# Designing a minibinder for UPF0225 protein HOK39_02970

The target is UPF0225 protein HOK39_02970, from a Gammaproteobacteria bacterium.

Target sequence: MAEFILRCSVSNCPCGQPTVAEACCATLLSGHQSAETCERLMRARYTAYVQRNASFLIASWHPSTRPKTVPFDDLTHWIGLKVIKSRGGAADASGEVEFIATFKQQGKAYKMHERSAFIREQGQWFYLDGTIL

Starting binder: QLHFNFTDDQADVLAELIEEGGEGFTPLHLLEAAEDFGILNVDPDASPEERERIARDVLDSLMEHARERAAQGDTAVLAVLEARFQ

The predicted pose of the binder on its target:
């Protein structure tokens, strides 16, 4: 009897939202949805870094700032993301996300505080650039 | 009841913080550590009662992760958890 009690199991998305990954970043990474807000895009880009998904990162980068390749660092292990504040929704042409990304490197945890800028063109959000704070 | 999937690196960081926290480290301290490192985020409007429940679910999930690793020969995280939370 006890082994038949269904335990609701909800996996967090890598970006830290308290929902299953299939309803969070995965829908953007698969291309089933586009980002409605720049925060949704920023979270999907973070998840793309975690999953080493260069195709999504390049495609979501604004052409004016897009690098030729995305350099993934094998020594950096992302462990968390905390969005501090954001602006930029369906009615906006530009947006901004301030966040802390945490990572482990050589056995020690570090925090990176960044403010990222986004631009919306023809209904699609693109990452523009970021400033380390 | 919520279940959280932790990566090995996330669990390692949480275990290190549990060790540093000493004998007074509680499930609420664990939840706060996970939030501080962005490992998970809780609705800021959650009641104290909801936070206590989430904290227990986080500990249970970390314990499950640790047991799975121990079954594969990596016992370090489980040892930390059992020493603190029995």
């Amino acid at each position: 009897m006890a082994e038949f009690i269904l335990r609701c199991s909800v996996s967090n998305c890598p970006c830290g939202q308290p929902t299953v990954a299939e309803a969070c970043c995965a829908t953007l990474l698969s291309g089933h949805q586009s980002a409605e807000t720049c925060e949704r895009l920023m979270r999907a880009r973070y998840t793309a870094y975690v999953q080493r998904n260069a195709s999504f990162l390049i495609a979501s980068w604004h052409p004016s700032t897009r690098p030729k390749t995305v350099p993934f660092d094998d020594l950096t292990h992302w462990i968390g993301l905390k969005v501090i504040k954001s602006r930029g929704g369906a009615a906006d042409a530009s947006g901004e996300v301030e966040f802390i990304a945490t990572f482990k490197q050589q056995g020690k945890a570090y925090k990176m505080h960044e403010r990222s800028a986004f631009i919306r063109e023809q209904g699609q959000w693109f990452y523009l650039d970021g400033t380390i704070l | 009841q919520l279940h959280f999937n932790f990566t090995d690196d996330q669990a390692d960081v949480l275990a290190e913080l549990i060790e540093e926290g000493g004998e007074g480290f509680t499930p609420l301290h664990l939840l706060e550590a996970a939030e501080d490192f962005g490992i998970l985020n809780v609705d800021p409007d959650a009641s104290p009662e909801e936070r206590e429940r989430i904290a227990r679910d986080v500990l249970d999930s970390l314990m499950e992760h640790a047991r799975e690793r121990a079954a594969q020969g990596d016992t370090a995280v489980l040892a930390v958890l059992e020493a603190r939370f029995q």

All structures and binding effects here are model predictions, and none is an experimental finding.

## 1. What do His3 to Trp, Val13 to Phe and Gly38 to Ser do to the starting binder?

They are predicted to destabilize the complex severely. Originally, His3 hydrogen-bonds to the target's Arg7, Val13 rests against its Ile79 and Ala109, and Gly38 pairs backbones with its Leu81. The variant has no reliable placement, so the cause is unclear, and the starting design remains the running best.

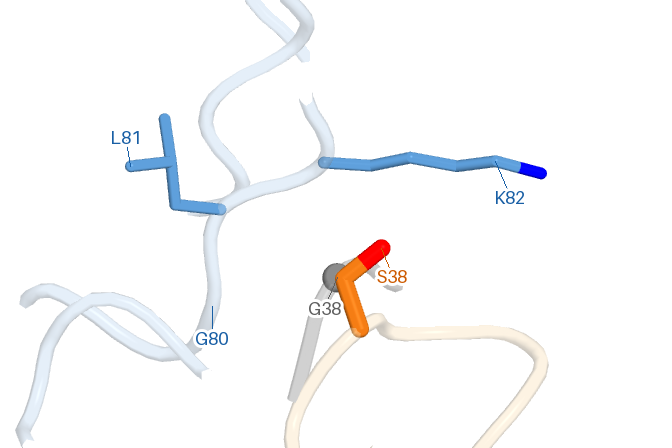
Gly38 to Ser near Gly80, Leu81 and Lys82, with the old side chain gray, the new one orange and target residues blue. These views use one predicted model apiece and draw its polar contacts as dashes; some don't hold up in repeat predictions, and the text doesn't count them.

## 2. What about His3 to Trp, Asn5 to Tyr and Ile39 to Asn?

Predicted binding is greatly impaired. The aromatic loop replacements give up hydrogen bonds to the target's Arg7 and Ser11. Asn39 pairs backbones with Ser11, but the binder shifts and loses its bonds to the target's Thr102 and Leu81, apparently a poor trade.

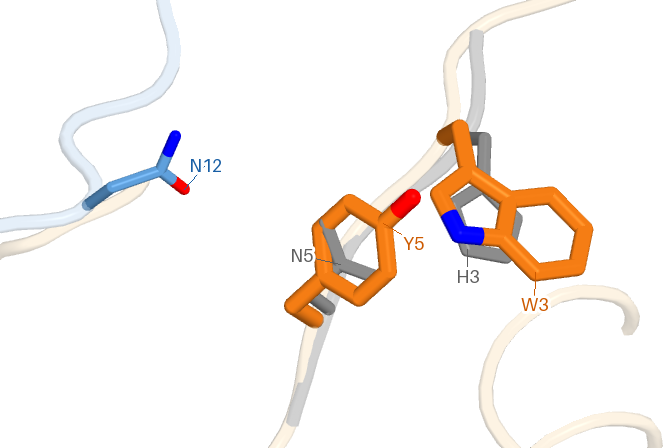
His3 to Trp and Asn5 to Tyr near the target's Asn12, with the old binder overlaid on the new pose.

## 3. How do Asp9 to Leu and Val13 to Ile fare in the first helix?

The pair is predicted to impair binding. Asp9 hydrogen-bonds to the target's His77 and forms a salt bridge with its Lys104, and leucine can do neither. Ile13 keeps the target's Ile79 but loses Ala109. The binder's Glu16 takes over from Asp12 in bridging to Lys104, which seems insufficient compensation.

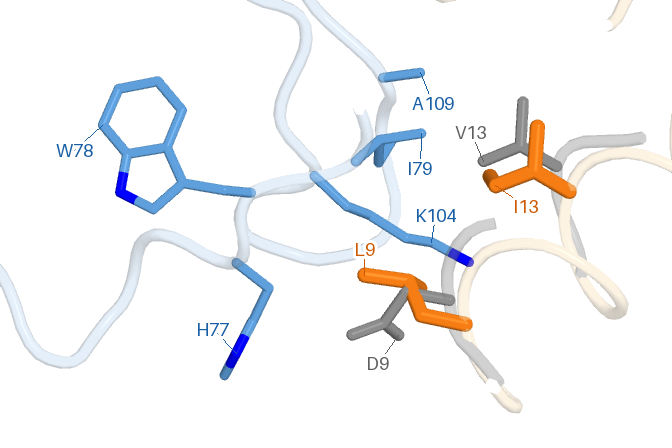
Asp9 to Leu and Val13 to Ile beside the target's His77, Ile79, Lys104 and Ala109.

## 4. What follows from Gln10 to Glu, Gly38 to Asp and Glu64 to Pro?

The complex is predicted to be strongly destabilized, with no dependable docking arrangement. Gln10 and Gly38 normally hydrogen-bond to the target's backbone at Ile79 and Leu81, while Glu64 pairs with its Arg7. Proline could also distort the third helix, but the effects cannot be separated.

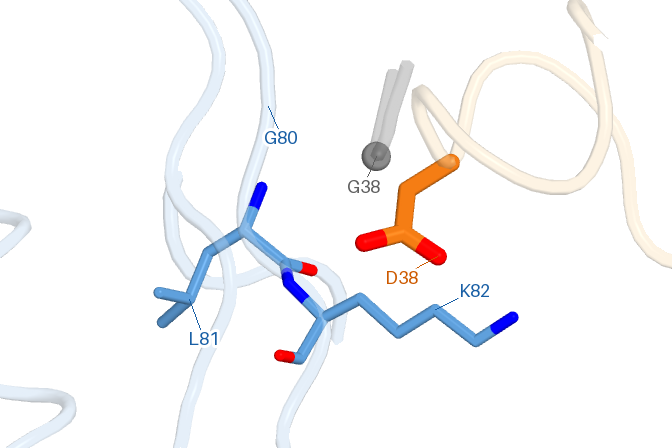
Gly38 to Asp beside the target's Gly80, Leu81 and Lys82.

## 5. What happens with Phe37 to Tyr and Asn41 to Glu?

This variant is predicted to improve binding and becomes the running best. At the end of the second helix, Tyr37 preserves phenylalanine's contacts with the target's Thr102. In the following loop, Glu41 keeps the backbone pairing with the target's Gly16 and trades asparagine's side-chain hydrogen bonds for a salt bridge to Arg43. That charge pair may help, though neither replacement is tested alone.

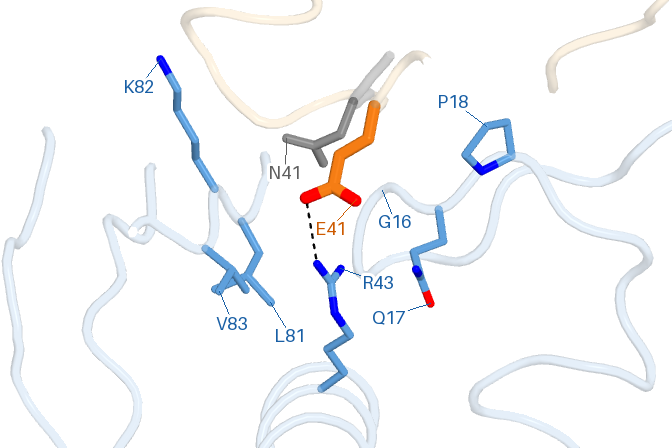
Asn41 to Glu near the target's Gly16, Arg43 and Leu81.

## 6. Where do Val13 to Ser, Leu40 to Phe and Glu41 to Asp lead?

They are predicted to destabilize the complex and are dropped. Small, polar Ser13 only grazes the target's Ile79, where valine made hydrophobic contact. Phe40 reaches the target's Asn12, while Asp41 still bridges to Arg43 but no longer nestles against Gly16. Looser packing may be the cost.

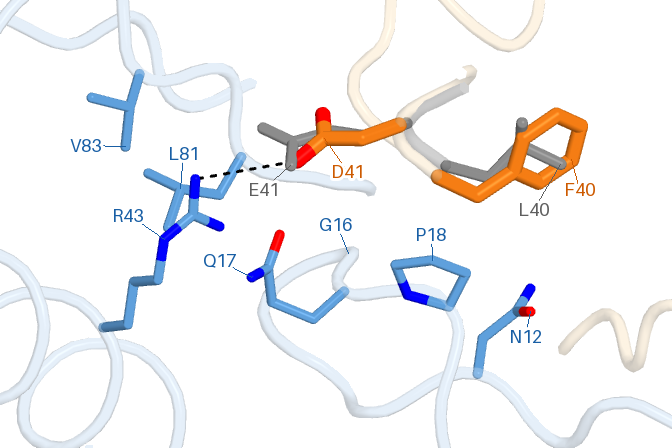
Glu41 to Asp and Leu40 to Phe near the target's Asn12, Gly16 and Arg43.

## 7. Do Leu40 to Gln and Glu50 to Val matter?

Predicted binding is essentially unchanged, and the running best stays. Like leucine, Gln40 merely brushes the loop around the target's Gly16. Position 50, in the third helix, makes no lasting target contact either way.

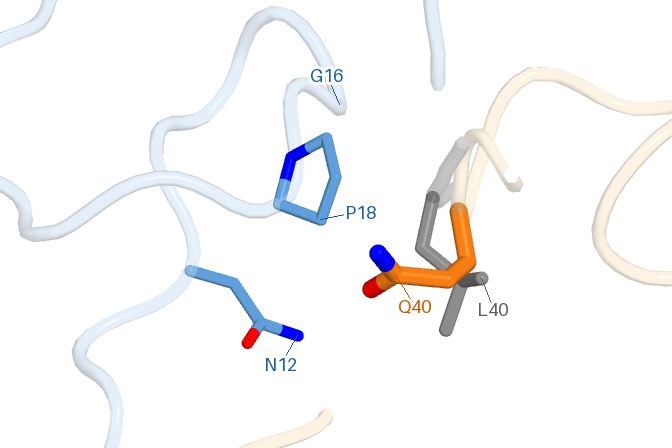
Leu40 to Gln near the target's Asn12, Gly16 and Pro18.

## 8. What comes of Pro27 to Ala, Ala34 to Val and Met63 to Phe?

Together they are predicted to stabilize the complex, giving a new running best. None of these helical positions steadily contacts the target, yet Val13 now meets the target's Lys104 and Leu40 its Pro18. Better packing within the binder might position its surface more favorably, but the contacts do not establish that.

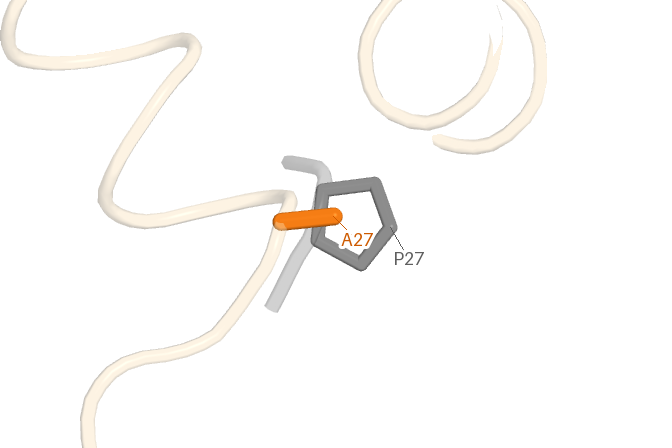
Pro27 to Ala, with no target residue close enough to draw.

## 9. How does the binder take Gln10 to Arg and Ile39 to Val?

Binding is predicted to be impaired. Arg10 retains glutamine's hydrogen bond to the target's Ile79 backbone, while Val39 pairs with its Ser11 as the binder shifts. Tyr37 loses its bond to the target's Thr102 and takes over Leu81 from Gly38. As in variant 2, this realignment appears unfavorable.

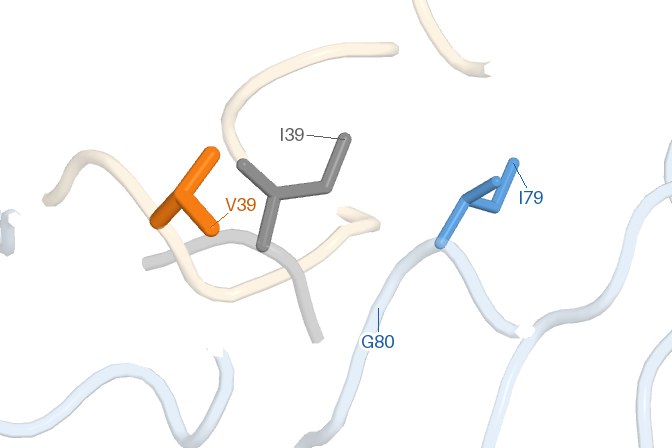
Ile39 to Val beside the target's Ile79 and Gly80.

## 10. What is the effect of Phe4 to Tyr and Glu41 to Lys?

The model predicts little change, so neither is kept. Tyr4 lies against the target's Val10, as phenylalanine does. Lys41 loses both the Gly16 backbone pairing and the Arg43 salt bridge. The contacts do not explain this tolerance, which suggests the bridge is not essential.

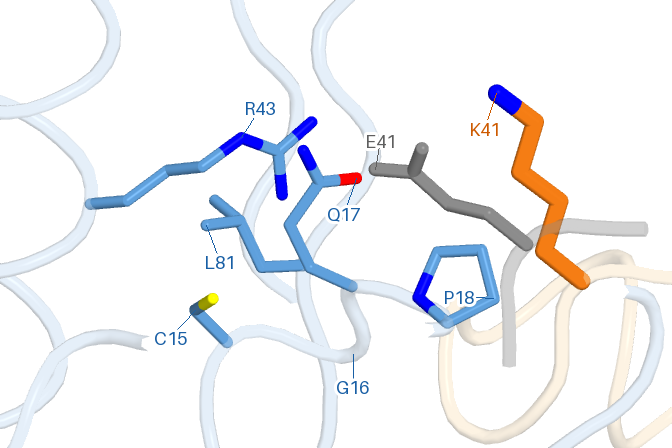
Glu41 to Lys near the target's Gly16, Pro18 and Arg43.

## 11. And Phe4 to Tyr with Asp36 to Glu and Ile39 to Leu?

This combination is predicted to impair binding. Glu36, in the second helix, keeps the salt bridge to the target's Lys111, and Leu39 remains a marginal contact. Tyr4 moves from the target's Val10 to Asn12, and Leu2 also lets go of Val10. That loosening may contribute, but no single cause stands out.

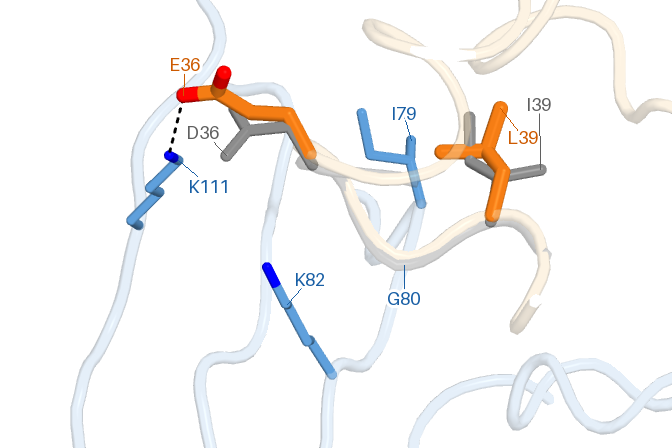
Asp36 to Glu and Ile39 to Leu near the target's Ile79, Gly80 and Lys111.

## 12. What do Gly38 to Leu and Glu41 to Val bring?

A large destabilization is predicted, and the model cannot place the binder with confidence. Both original residues pair backbones with the target, at Leu81 and Gly16. Since variant 10 tolerates losing Glu41, crowding by Leu38 is a reasonable but unproven suspect.

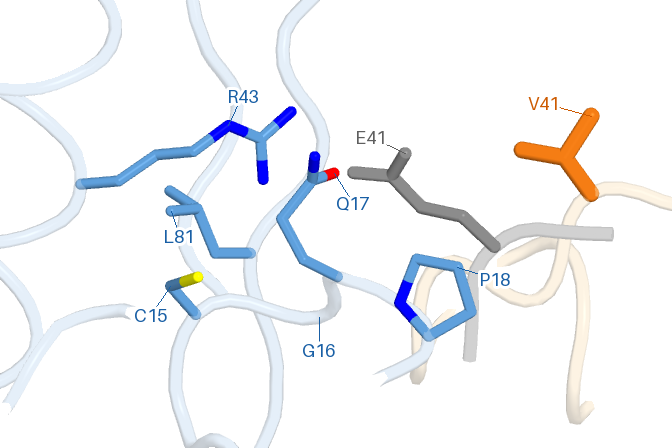
Glu41 to Val near the target's Gly16, Arg43 and Leu81.

## 13. How about Gln1 to Asn, Leu2 to Phe and His3 to Gln?

Predicted binding holds about level, leaving the running best in place. Asn1 still skims the target's Arg7, and Phe2 inherits leucine's contact with its Val10. Gln3 loses histidine's backbone pairing with Val10, so the N-terminal tail seems fairly forgiving.

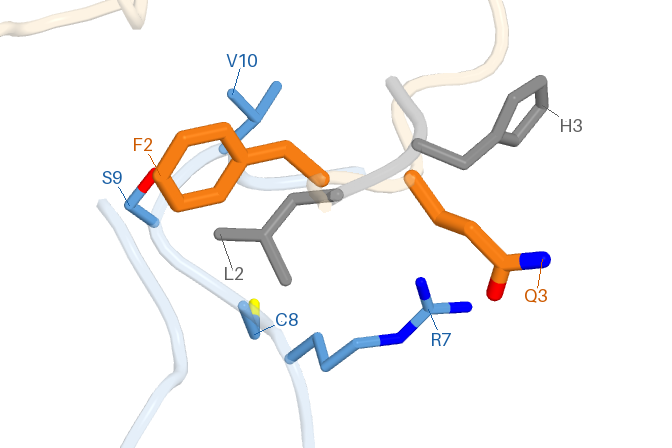
His3 to Gln and Leu2 to Phe beside the target's Arg7, Ser9 and Val10.

## 14. What results from Gln1 to Ala and Asp36 to Trp?

The variant is predicted to destabilize the complex. Ala1 gives up only a faint contact with the target's Arg7. Trp36 leans on the target's Lys111 and bonds to it through the backbone, but cannot form aspartate's salt bridge, probably the more important loss.

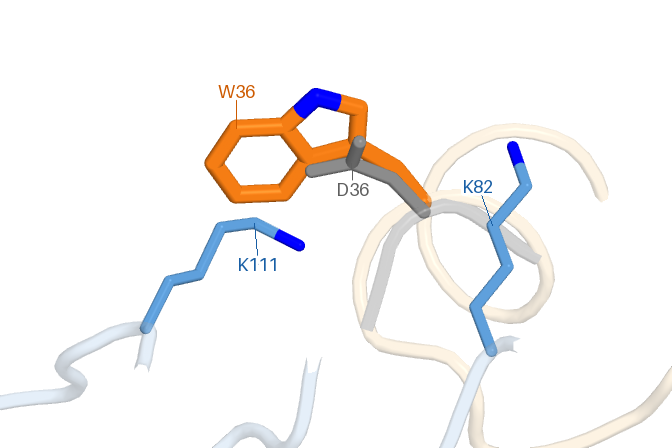
Asp36 to Trp near the target's Lys82 and Lys111.

## 15. How do Asp9 to Ile, Glu41 to Lys and Glu64 to Asp combine?

They are predicted to impair binding sharply. Ile9 still touches the target's His77 and Lys104, but without the hydrogen bond or salt bridge, and Asp12 loses Lys104 too. Lys41 disengages, while position 64 has no stable contact before or after. With Lys41 tolerated in variant 10, suspicion falls on losing Asp9.

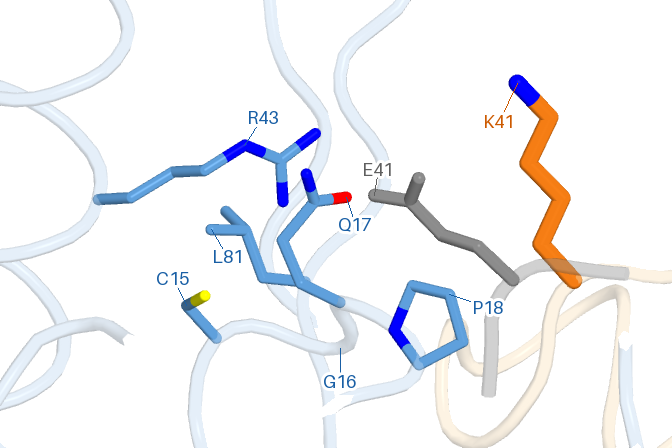
Glu41 to Lys with the target's Gly16, Pro18 and Arg43.

## 16. Do Leu2 to Arg and Tyr37 to Met make a difference?

The complex is predicted to be about as stable, and the running best stands. Arg2 leaves the target's Val10. Met37 loses Ala109 but keeps tyrosine's contact with Ile79 and Thr102, including the backbone hydrogen bond, suggesting that a ring is optional here.

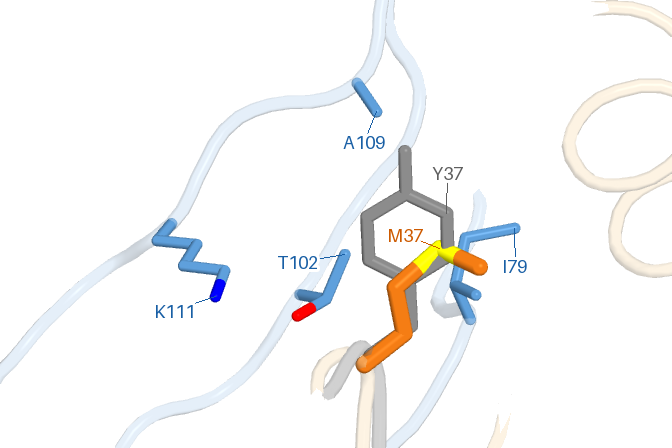
Tyr37 to Met beside the target's Ile79, Thr102 and Ala109.

## 17. What happens with Phe4 to Val and Gly38 to Ser?

No clear change in binding is predicted, and neither is adopted. Val4 releases the target's Val10. Ser38 trades glycine's backbone pairing for contact along the target's Gly80, Leu81 and Lys82, while the binder shifts and Glu41 leaves Gly16. A small side chain can apparently fit, so serine alone may not explain variant 1.

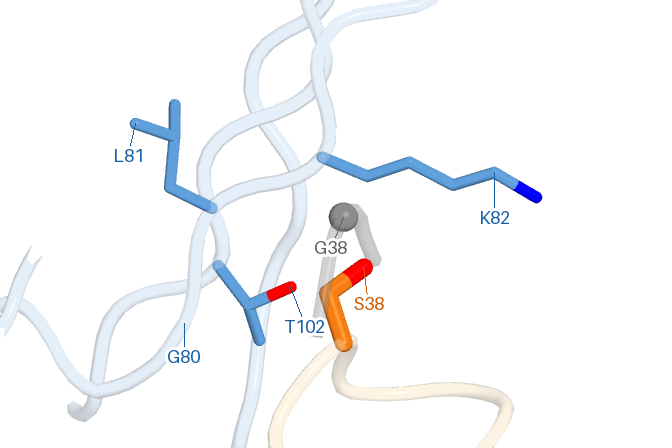
Gly38 to Ser beside the target's Gly80, Leu81, Lys82 and Thr102.

## 18. What about Val13 to Tyr, Asp36 to Trp and Glu41 to Tyr?

These replacements are predicted to destabilize the complex greatly. Tyr13 still contacts the target's Ile79, but Asp9 and Asp12 lose their bridges to its Lys104, which Glu16 picks up. Trp36 and Tyr41 forfeit the bridges to Lys111 and Arg43. Aromatic bulk seems a poor substitute for this charge pairing.

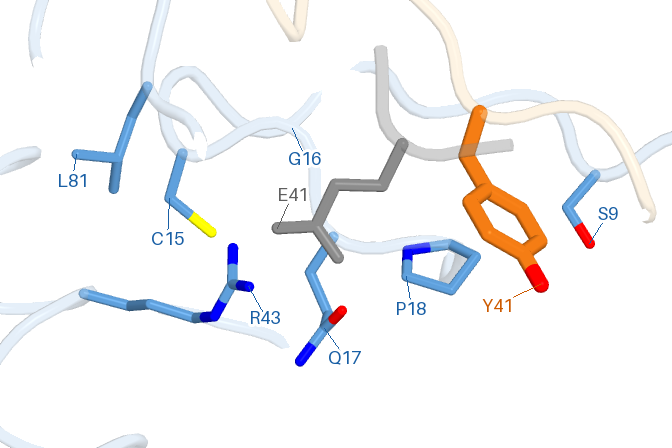
Glu41 to Tyr near the target's Gly16, Pro18 and Arg43.

## What this target wants from a binder

The overall best is variant 8, which carries Pro27 to Ala, Ala34 to Val, Phe37 to Tyr, Asn41 to Glu and Met63 to Phe. It is predicted to bind far better than the start, with a confidently modelled interface.

Final binder: QLHFNFTDDQADVLAELIEEGGEGFTALHLLEAVEDYGILEVDPDASPEERERIARDVLDSLFEHARERAAQGDTAVLAVLEARFQ

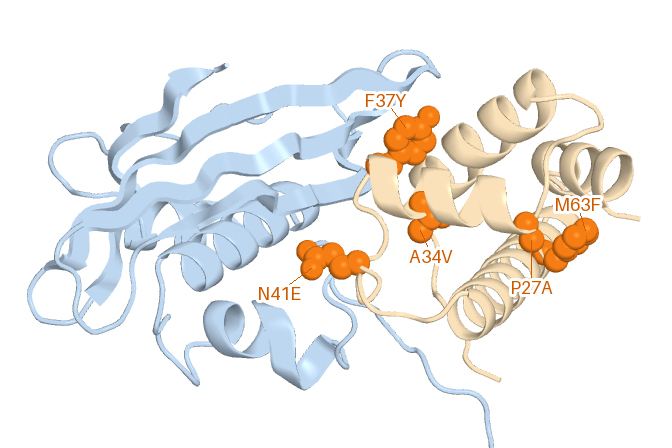
The final complex, with the target pale blue, the binder pale orange and side chains that differ from the start as orange spheres.

The predictions favor acidic side chains facing the target's lysines: Asp9 and Asp12 at Lys104, with Asp9 also bonding to His77, and Asp36 at Lys111. Glu41 suits Arg43 but appears less critical.

Around the target's Ile79, they favor Gln10 for hydrogen bonding, a compact hydrophobic Val13, and a larger side chain such as tyrosine or methionine at 37. Gly38 and Ile39 accompany the preferred backbone alignment with Leu81. The tail against the target's Val10 allows more variety, and the helical replacements away from the interface are worth keeping together.

Although replacements were always tested in groups, the predictions argue against hydrophobic residues at 9, tryptophan at 3 or 36, aromatics at 13, anything larger than serine at 38, and changes at 39 that draw the loop toward the target's Ser11.